User: One arginine stands out on this target. It sits near the end of a helix, and a nanobody's first two binding loops close around it. The target is the group I intron-associated PD-(D/E)XK endonuclease from Caldifermentibacillus hisashii, or perhaps one domain of it. These are the starting sequences, each numbered sequentially along its own chain.
Target: MANEAITKGRHAELIAITALLANGWTVMEPTAPDVYDLGITRPGSTEFRRVQVKMARLRHKDGTDWVVVNGTRNNGEYYGTDEIDYFIGVHDGVAYMFKNRGLSEYWCKPSELDERWTRLDASITNLSEAI
Starting nanobody: QVQLAETGGGLVQPGGARTLSCAASESISIFYLMGWYRQAPGKPRELVAEITSSGRTFYGDSLKGRFTISRDNAANTVNLQMNNLAPEDTALYYCNAVIRRDDEIYSYWGQGTQVTVSS

The predicted pose of the binder on its target:
Amino acid sequence: MANEAITKGRHAELIAITALLANGWTVMEPTAPDVYDLGITRPGSTEFRRVQVKMARLRHKDGTDWVVVNGTRNNGEYYGTDEIDYFIGVHDGVAYMFKNRGLSEYWCKPSELDERWTRLDASITNLSEAI
Amino acid sequence: QVQLAETGGGLVQPGGARTLSCAASESISIFYLMGWYRQAPGKPRELVAEITSSGRTFYGDSLKGRFTISRDNAANTVNLQMNNLAPEDTALYYCNAVIRRDDEIYSYWGQGTQVTVSS
């Protein structure tokens, strides 16, 4: 039986993969465990971007709800900006992408997610046009 | 290439105030997010303050309302007003700016400016 935490983590990764594909990214996964969960590139680009996927947590503070993404590894070390290019925080089934800035946590109000982070819509409308 | 330059650092006495300024080589209006971050020796980098292009602000948890971030479009700067400074505020303060371009996200860092609060 799959561990609940492992299943939730993989579910978040699959949401991120689906959203990245719908937004025209080529998506790769490391065969062996690495510092990043996903590698991504744009068609026609030689640039490889490393992505860490995190399930966002909802925290209540000062009468307000916050979406929080942890920017640390399981051992508490921070991801270097030379190791991880982007985080994808998965909140309420939606993937939000933002730049790794070497912080331990990233906090955003739900009403500000689209302004402070980049929403990746999971619809593949544009992909169906290409086919 | 975007360049950011921080000014306003230096030595300050406990309880004092200081304003940091971040000048950008491009119009600050192109960045959807700009902010101030700090790092003390042997400690991880932490968020001090962020401001969006619409003027919404966010502050690091430990600052307790002592710091205020603002945009000055006329001067093309993002400023950090720091009040009631304490020795624990001693750090190298960095400016960061974030842009969306060609469906990618880019960020740029300044060199940092040192703030030292005497103990």
What holds the two together?

Reply: The arginine is target Arg116. In the starting model, binder Tyr32 (CDR1) and Phe58 (CDR2) lie against it, and binder Glu50 (CDR2) forms salt bridges with it and with target Arg101. Next to it, target Glu112 and Glu115 face binder Arg56, Thr52 and Ser54, all in CDR2. CDR3 reaches a second basic patch, where binder Glu104 pairs with target Arg49. Everything here, from the structures to any effect on binding, is a computer prediction and not a laboratory measurement.

User: Start with CDR3, where binder Ser107 rests against target Lys99. Is this binder improved by p.Ser107Asp?

Reply: It appears so, and the predicted gain is large. Serine only touches target Lys99, whereas aspartate touches it and also forms a salt bridge with it. Binder Glu104 gains contact with target Arg42 as well. The likely reason is charge, since a negative side chain now faces a positive one. This variant becomes the incumbent.

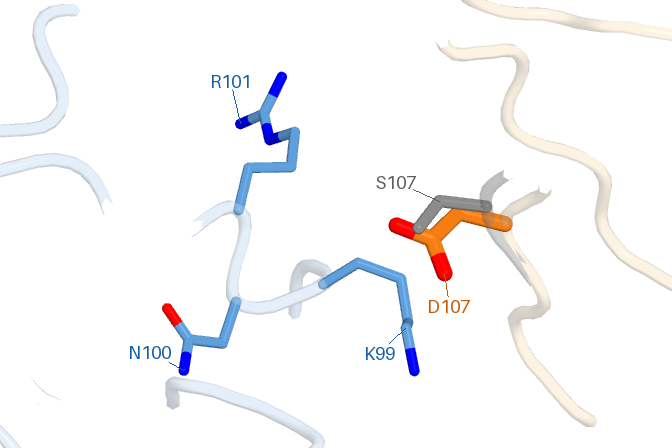
Close-up of p.Ser107Asp, with the old side chain in gray, the new one in orange, and target Lys99, Asn100 and Arg101 in blue. Only one of the repeated predictions is pictured each time, with dashes for its possible hydrogen bonds; only those that persist from model to model count as bonds in the text.

User: Binder Glu104, also in CDR3, lies against target Trp25 and Arg42 and pairs with target Arg49. Can you tell me whether binding gets worse or better with the p.Glu104Arg variant?

Reply: Worse, most likely, and by a wide margin. The salt bridge with target Arg49 disappears, and the new arginine sits close to target Arg42, which carries the same charge. Repulsion in place of attraction probably accounts for the predicted loss. The incumbent keeps Glu104.

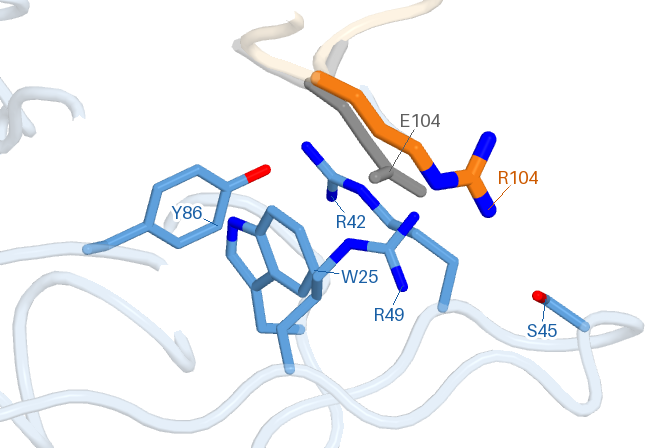
Close-up of p.Glu104Arg, with target Trp25, Arg42, Ser45, Arg49 and Tyr86.

User: In CDR1, binder Tyr32 lightly touches target Glu115, Arg116 and Thr118 in the incumbent. How would you characterise the impact of p.Tyr32Arg on the bound state?

Reply: The bound state is predicted to be strongly destabilised, although the contacts alone would not suggest it. The arginine side chain gains hydrogen bonds to the backbone of target Asp114, Glu115 and Trp117, and to target Thr118. Meanwhile, binder Leu47, Thr52 and Phe58 each lose a contact. One possible reason is the loss of the aromatic ring beside target Arg116. The incumbent stays as it was.

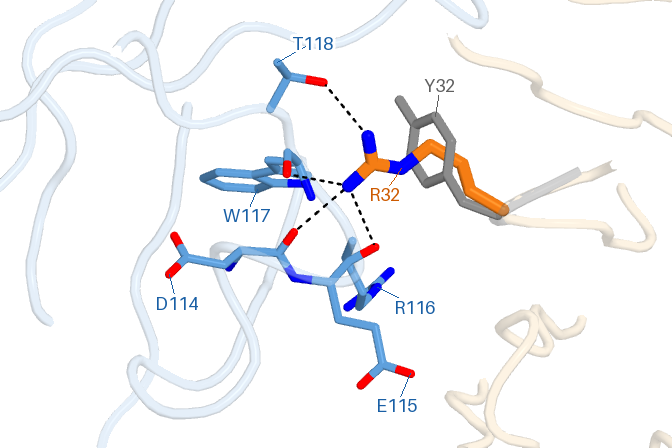
Close-up of p.Tyr32Arg, with target Asp114, Glu115, Arg116, Trp117 and Thr118.

User: Back in CDR3, the backbone of binder Asp103 hydrogen-bonds to target Arg42. Does p.Asp103Ala confer improved recognition of the target?

Reply: No; predicted recognition is about the same. With alanine, that backbone hydrogen bond is no longer seen, and only slight contact with target Trp25 and Arg42 remains. Binder Leu47 also loses its contact with target Leu103. The aspartate side chain had no listed contact of its own, which may be why removing it costs so little. The incumbent is unchanged.

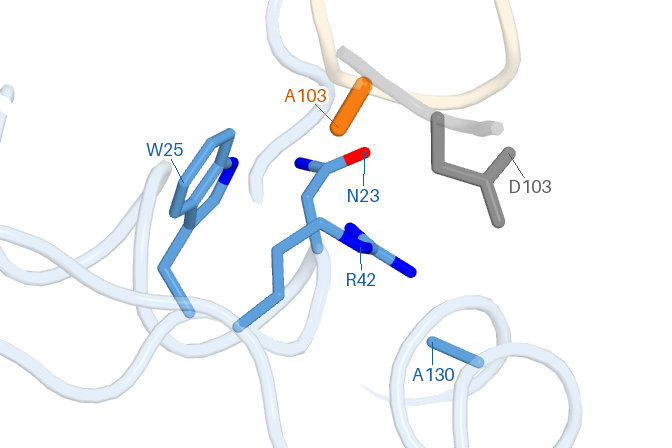
Close-up of p.Asp103Ala, with target Asn23, Trp25, Arg42 and Ala130.

User: Binder Phe58, in CDR2, lies against target Trp66, Trp107 and Arg116. Is this binder improved by p.Phe58Ile?

Reply: It appears so; the prediction is plainly better. Isoleucine keeps the contacts with target Trp66 and Arg116 but gives up target Trp107. Nearby, the backbone of binder Arg56 gains a hydrogen bond to target Arg116. A smaller greasy side chain may simply fit this spot better than a bulky ring. The variant becomes the new incumbent, carrying both Asp107 and Ile58.

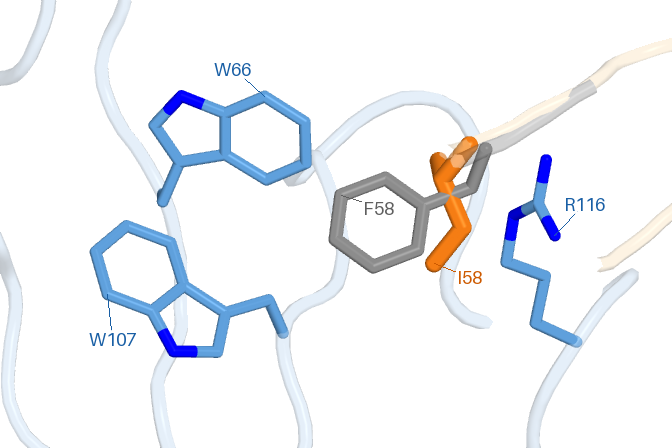
Close-up of p.Phe58Ile, with target Trp66, Trp107 and Arg116.

User: Binder Arg56, in CDR2, touches target Glu112, forms a salt bridge with target Glu115, and uses its backbone to hydrogen-bond target Arg116. Does binding get worse or better with the p.Arg56Leu variant?

Reply: Most likely neither. Leucine cannot form the salt bridge, but the contact with target Glu112 and the backbone hydrogen bond to target Arg116 both survive. Binder Arg100 also gains a hydrogen bond to the backbone of target Glu115. These remaining and added contacts may offset the lost charge pair. The incumbent retains Arg56.

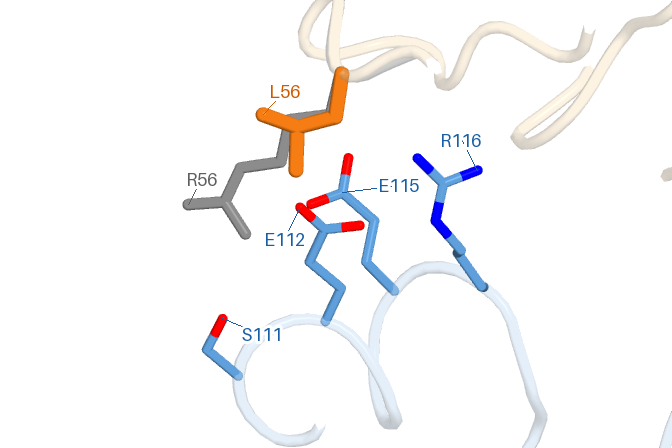
Close-up of p.Arg56Leu, with target Ser111, Glu112, Glu115 and Arg116.

User: Binder Asp107 now pairs with target Lys99. How would you characterise the impact of p.Asp107Asn on the bound state?

Reply: The bound state is predicted to be strongly destabilised. The model no longer settles on a reliable arrangement, so there are no new contacts to interpret. Asparagine is almost the same size as aspartate but carries no charge, which suggests that the negative charge opposite target Lys99 is what matters. Asp107 stays in the incumbent.

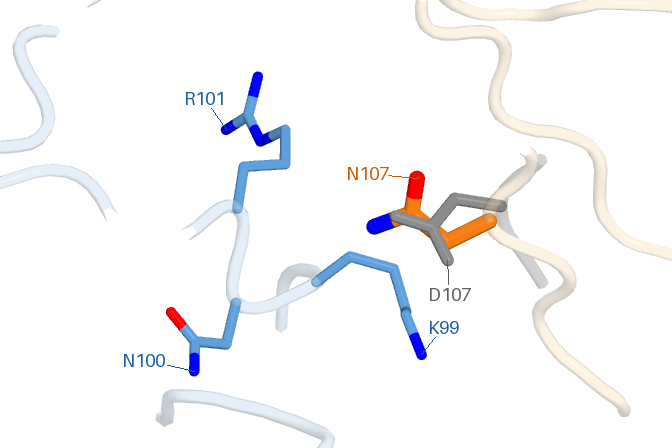
Close-up of p.Asp107Asn, laid onto the earlier design's pose, with target Lys99, Asn100 and Arg101.

User: Return to binder Tyr32, with its light contacts to target Glu115, Arg116 and Thr118. Does p.Tyr32Leu confer improved recognition of the target?

Reply: No, recognition is predicted to worsen greatly. Leucine still grazes target Glu115 and Arg116 but no longer reaches target Thr118, and binder Arg100 loses its hydrogen bond to the backbone of target Trp117. Leucine is greasy but not aromatic, so this result also fits a need for the ring. The incumbent keeps Tyr32.

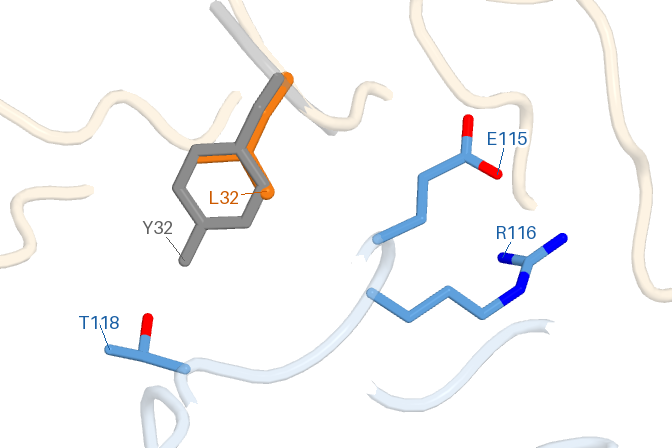
Close-up of p.Tyr32Leu, with target Glu115, Arg116 and Thr118.

User: Binder Ser54, in CDR2, hydrogen-bonds to target Glu115. Is this binder improved by p.Ser54Gly?

Reply: It appears not; the prediction hardly changes. Glycine has no side chain to make that hydrogen bond and only brushes target Glu115. Elsewhere, binder Arg45 gains contact with target Leu103, and binder Tyr106 gains a hydrogen bond to target Arg49. Those gains may compensate for the loss. The incumbent stands.

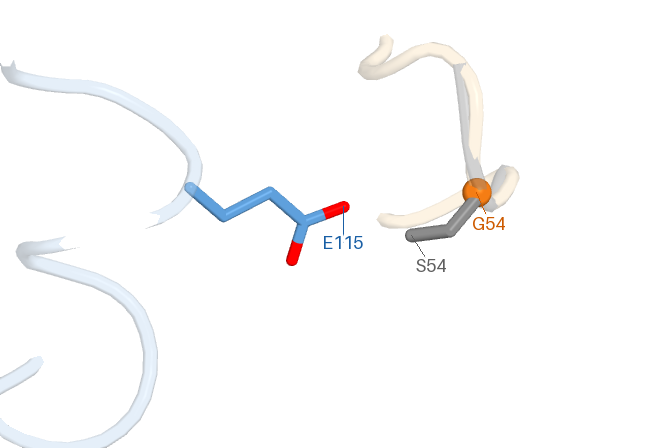
Close-up of p.Ser54Gly, with target Glu115.

User: Binder Thr57, also in CDR2, just grazes target Arg116. Can you tell me whether binding gets worse or better with the p.Thr57Tyr variant?

Reply: Most likely neither. Tyrosine is much larger and aromatic, yet it too only grazes target Arg116. With so little contact before or after, an unchanged prediction is unsurprising. Thr57 remains in the incumbent.

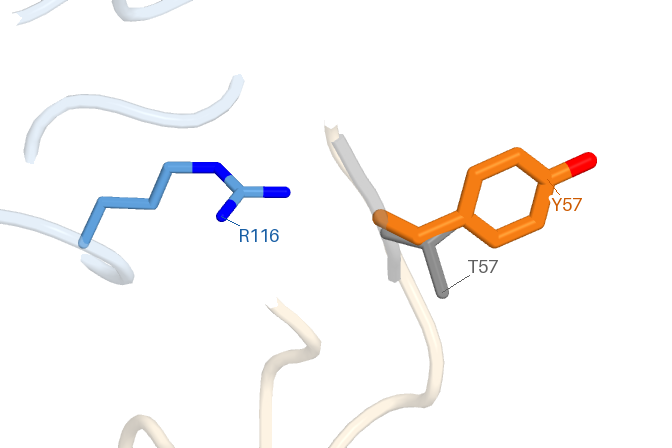
Close-up of p.Thr57Tyr, with target Arg116.

User: Binder Thr52, another CDR2 residue, hydrogen-bonds to target Glu115 and lies against both it and target Arg116. How would you characterise the impact of p.Thr52Gln on the bound state?

Reply: The bound state is predicted to be strongly destabilised, with no dependable arrangement of the two chains. Glutamine is also polar and able to hydrogen-bond, so its greater length may be the problem at a closely packed position. The incumbent keeps Thr52.

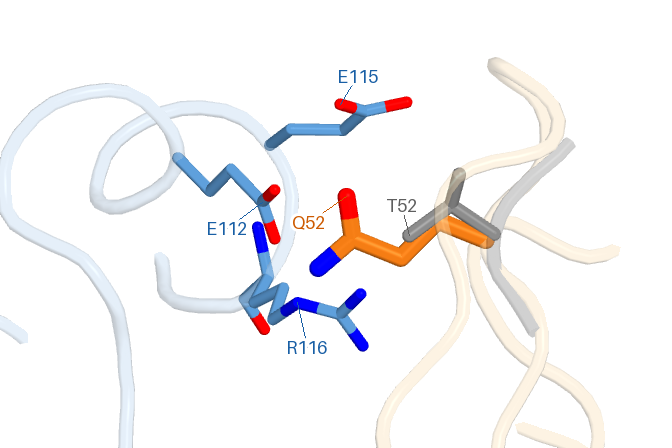
Close-up of p.Thr52Gln, laid onto the earlier design's pose, with target Glu112, Glu115 and Arg116.

User: The earlier arginine at position 32 was judged alongside Phe58, and the incumbent now has Ile58. Does p.Tyr32Arg confer improved recognition of the target in this setting?

Reply: No, recognition is again predicted to worsen, plainly though not as severely as before. The arginine hydrogen-bonds to the backbone of target Asp114 and Glu115, and to target Thr118. Binder Arg45 gains contact with target Leu103, while binder Glu104 loses target Arg42. The added hydrogen bonds do not explain the decline; losing the aromatic ring remains a plausible reason. Tyr32 stays.

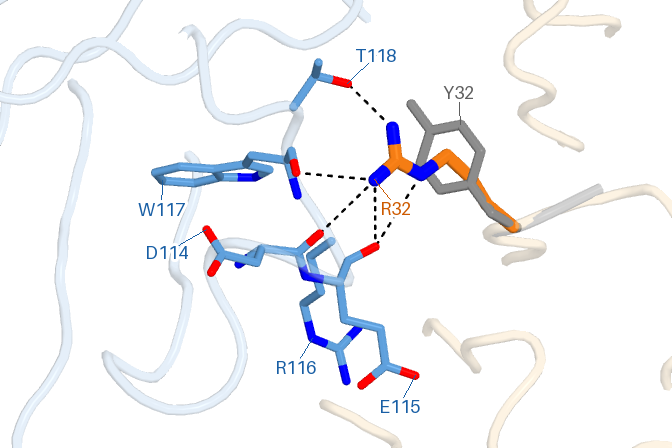
Close-up of p.Tyr32Arg in the later incumbent, with target Asp114, Glu115, Arg116, Trp117 and Thr118.

User: At binder position 56, the arginine could give way to another positive side chain. Is this binder improved by p.Arg56Lys?

Reply: It appears not; the predicted binding is about the same. Lysine keeps the contact with target Glu112, the salt bridge with target Glu115 and the backbone hydrogen bond to target Arg116. The two residues share a charge and make the same contacts, so a similar result is reasonable. The incumbent is unchanged.

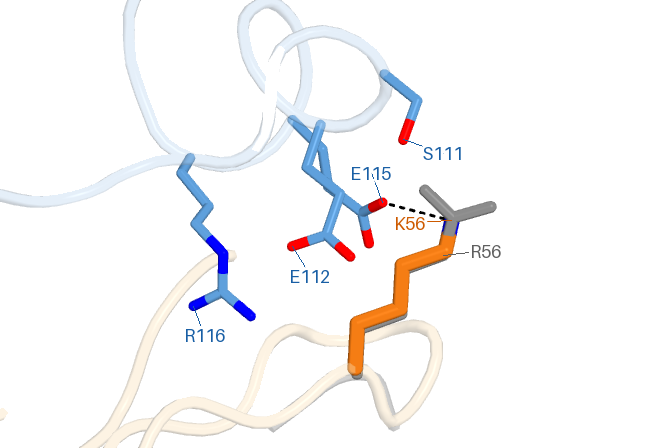
Close-up of p.Arg56Lys, with target Ser111, Glu112, Glu115 and Arg116.

User: Binder Tyr106, in CDR3, has only faint contact with target Arg49 and Lys99. Does binding get worse or better with the p.Tyr106Met variant?

Reply: Most likely neither. Methionine makes no lasting contact with the target, while neighbouring binder Asp103 gains contact with target Arg42. Since the tyrosine contributed little contact to begin with, there was probably little to lose. The incumbent keeps Tyr106.

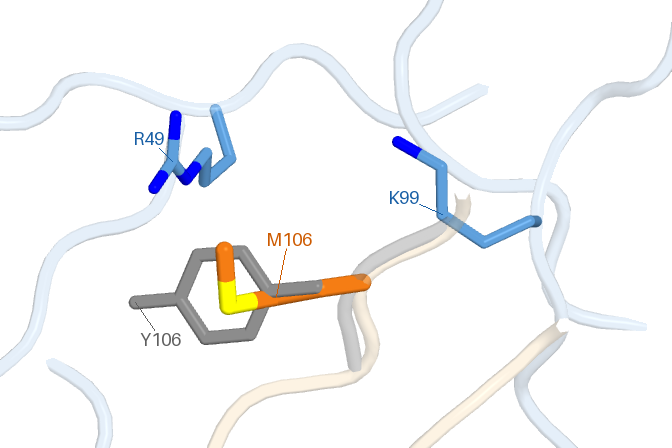
Close-up of p.Tyr106Met, with target Arg49 and Lys99.

User: Binder Glu50, in CDR2, forms salt bridges with target Arg101 and Arg116. How would you characterise the impact of p.Glu50Trp on the bound state?

Reply: The bound state is predicted to be strongly destabilised, and no trustworthy arrangement emerges. Tryptophan is bulky and uncharged, so it cannot replace the salt bridges to the two target arginines. That loss is a likely cause, though the added bulk may also contribute. Glu50 stays in the incumbent.

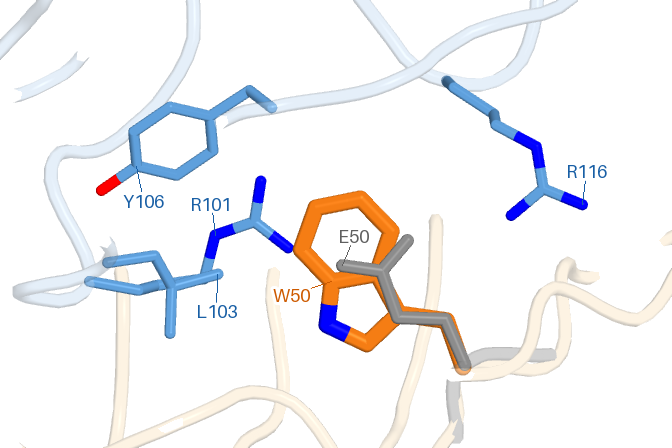
Close-up of p.Glu50Trp, laid onto the earlier design's pose, with target Arg101, Leu103, Tyr106 and Arg116.

User: Binder Arg100, in CDR3, uses its side chain to hydrogen-bond the backbone of target Trp117 and also target Thr118. Does p.Arg100Glu confer improved recognition of the target?

Reply: No, recognition is predicted to worsen greatly, again without a reliable bound arrangement. The substitution reverses the charge close to acidic target Asp114 and Glu115, which probably makes the position unfavourable. The incumbent retains Arg100.

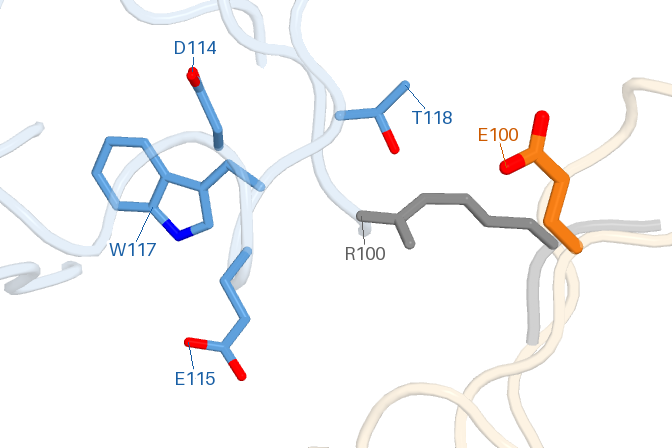
Close-up of p.Arg100Glu, with target Asp114, Glu115, Trp117 and Thr118.

User: Binder Tyr106 has a larger aromatic alternative. Is this binder improved by p.Tyr106Trp?

Reply: It appears not; predicted binding is essentially the same. Tryptophan makes firmer contact with target Arg49 than tyrosine did, but contact with target Lys99 is no longer seen. Extra contact at this position does not seem to bring a predicted benefit. The incumbent stays as it was.

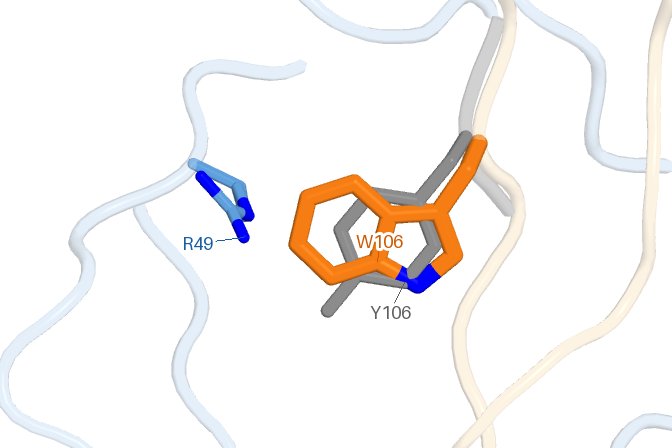
Close-up of p.Tyr106Trp, with target Arg49.

User: Which design is best overall, then?

Reply: It is the incumbent that carries p.Ser107Asp and p.Phe58Ile, predicted to be far better than the starting nanobody.
Best design: QVQLAETGGGLVQPGGARTLSCAASESISIFYLMGWYRQAPGKPRELVAEITSSGRTIYGDSLKGRFTISRDNAANTVNLQMNNLAPEDTALYYCNAVIRRDDEIYDYWGQGTQVTVSS

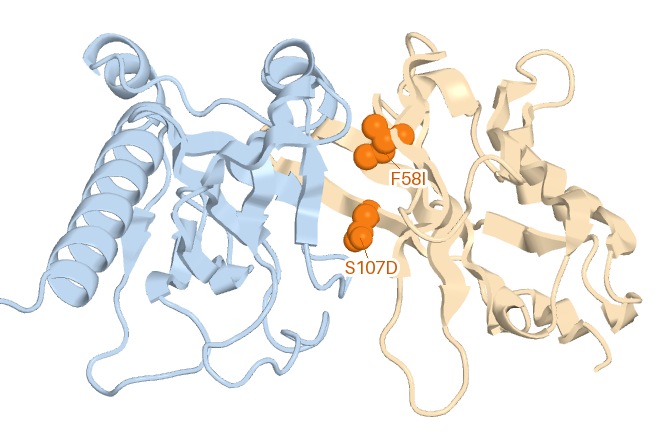
The whole final complex, with the target in pale blue, the binder in pale orange, and the side chains that differ from the start shown as orange spheres.

User: What does this target want from a binder?

Reply: The predictions favor matching its charges. The basic residues want acids: binder Asp107 facing target Lys99, Glu104 facing target Arg49 and Arg42, and Glu50 facing target Arg101 and Arg116. At position 107, even the near-identical but neutral asparagine is predicted to fare far worse than aspartate. Beside the acidic end of the target helix, binder position 100 favors arginine over glutamate.

Around target Arg116, shape seems to matter too. Position 32 favors tyrosine over both arginine and leucine, which points to an aromatic ring. Position 58 favors isoleucine over phenylalanine, and position 52 favors compact threonine over longer glutamine. Positions 54, 56, 57, 103 and 106 tolerate the substitutions examined here, so they offer room for change but no predicted gain so far. Binder Tyr37, Asp61 and Ile105 also make contacts, but no substitution tests their importance.

What to avoid is a positive side chain at position 104, a negative one at position 100, or the loss of the acids at 50 and 107. New hydrogen bonds are no guarantee either: arginine at position 32 gains several and is still predicted to bind less well.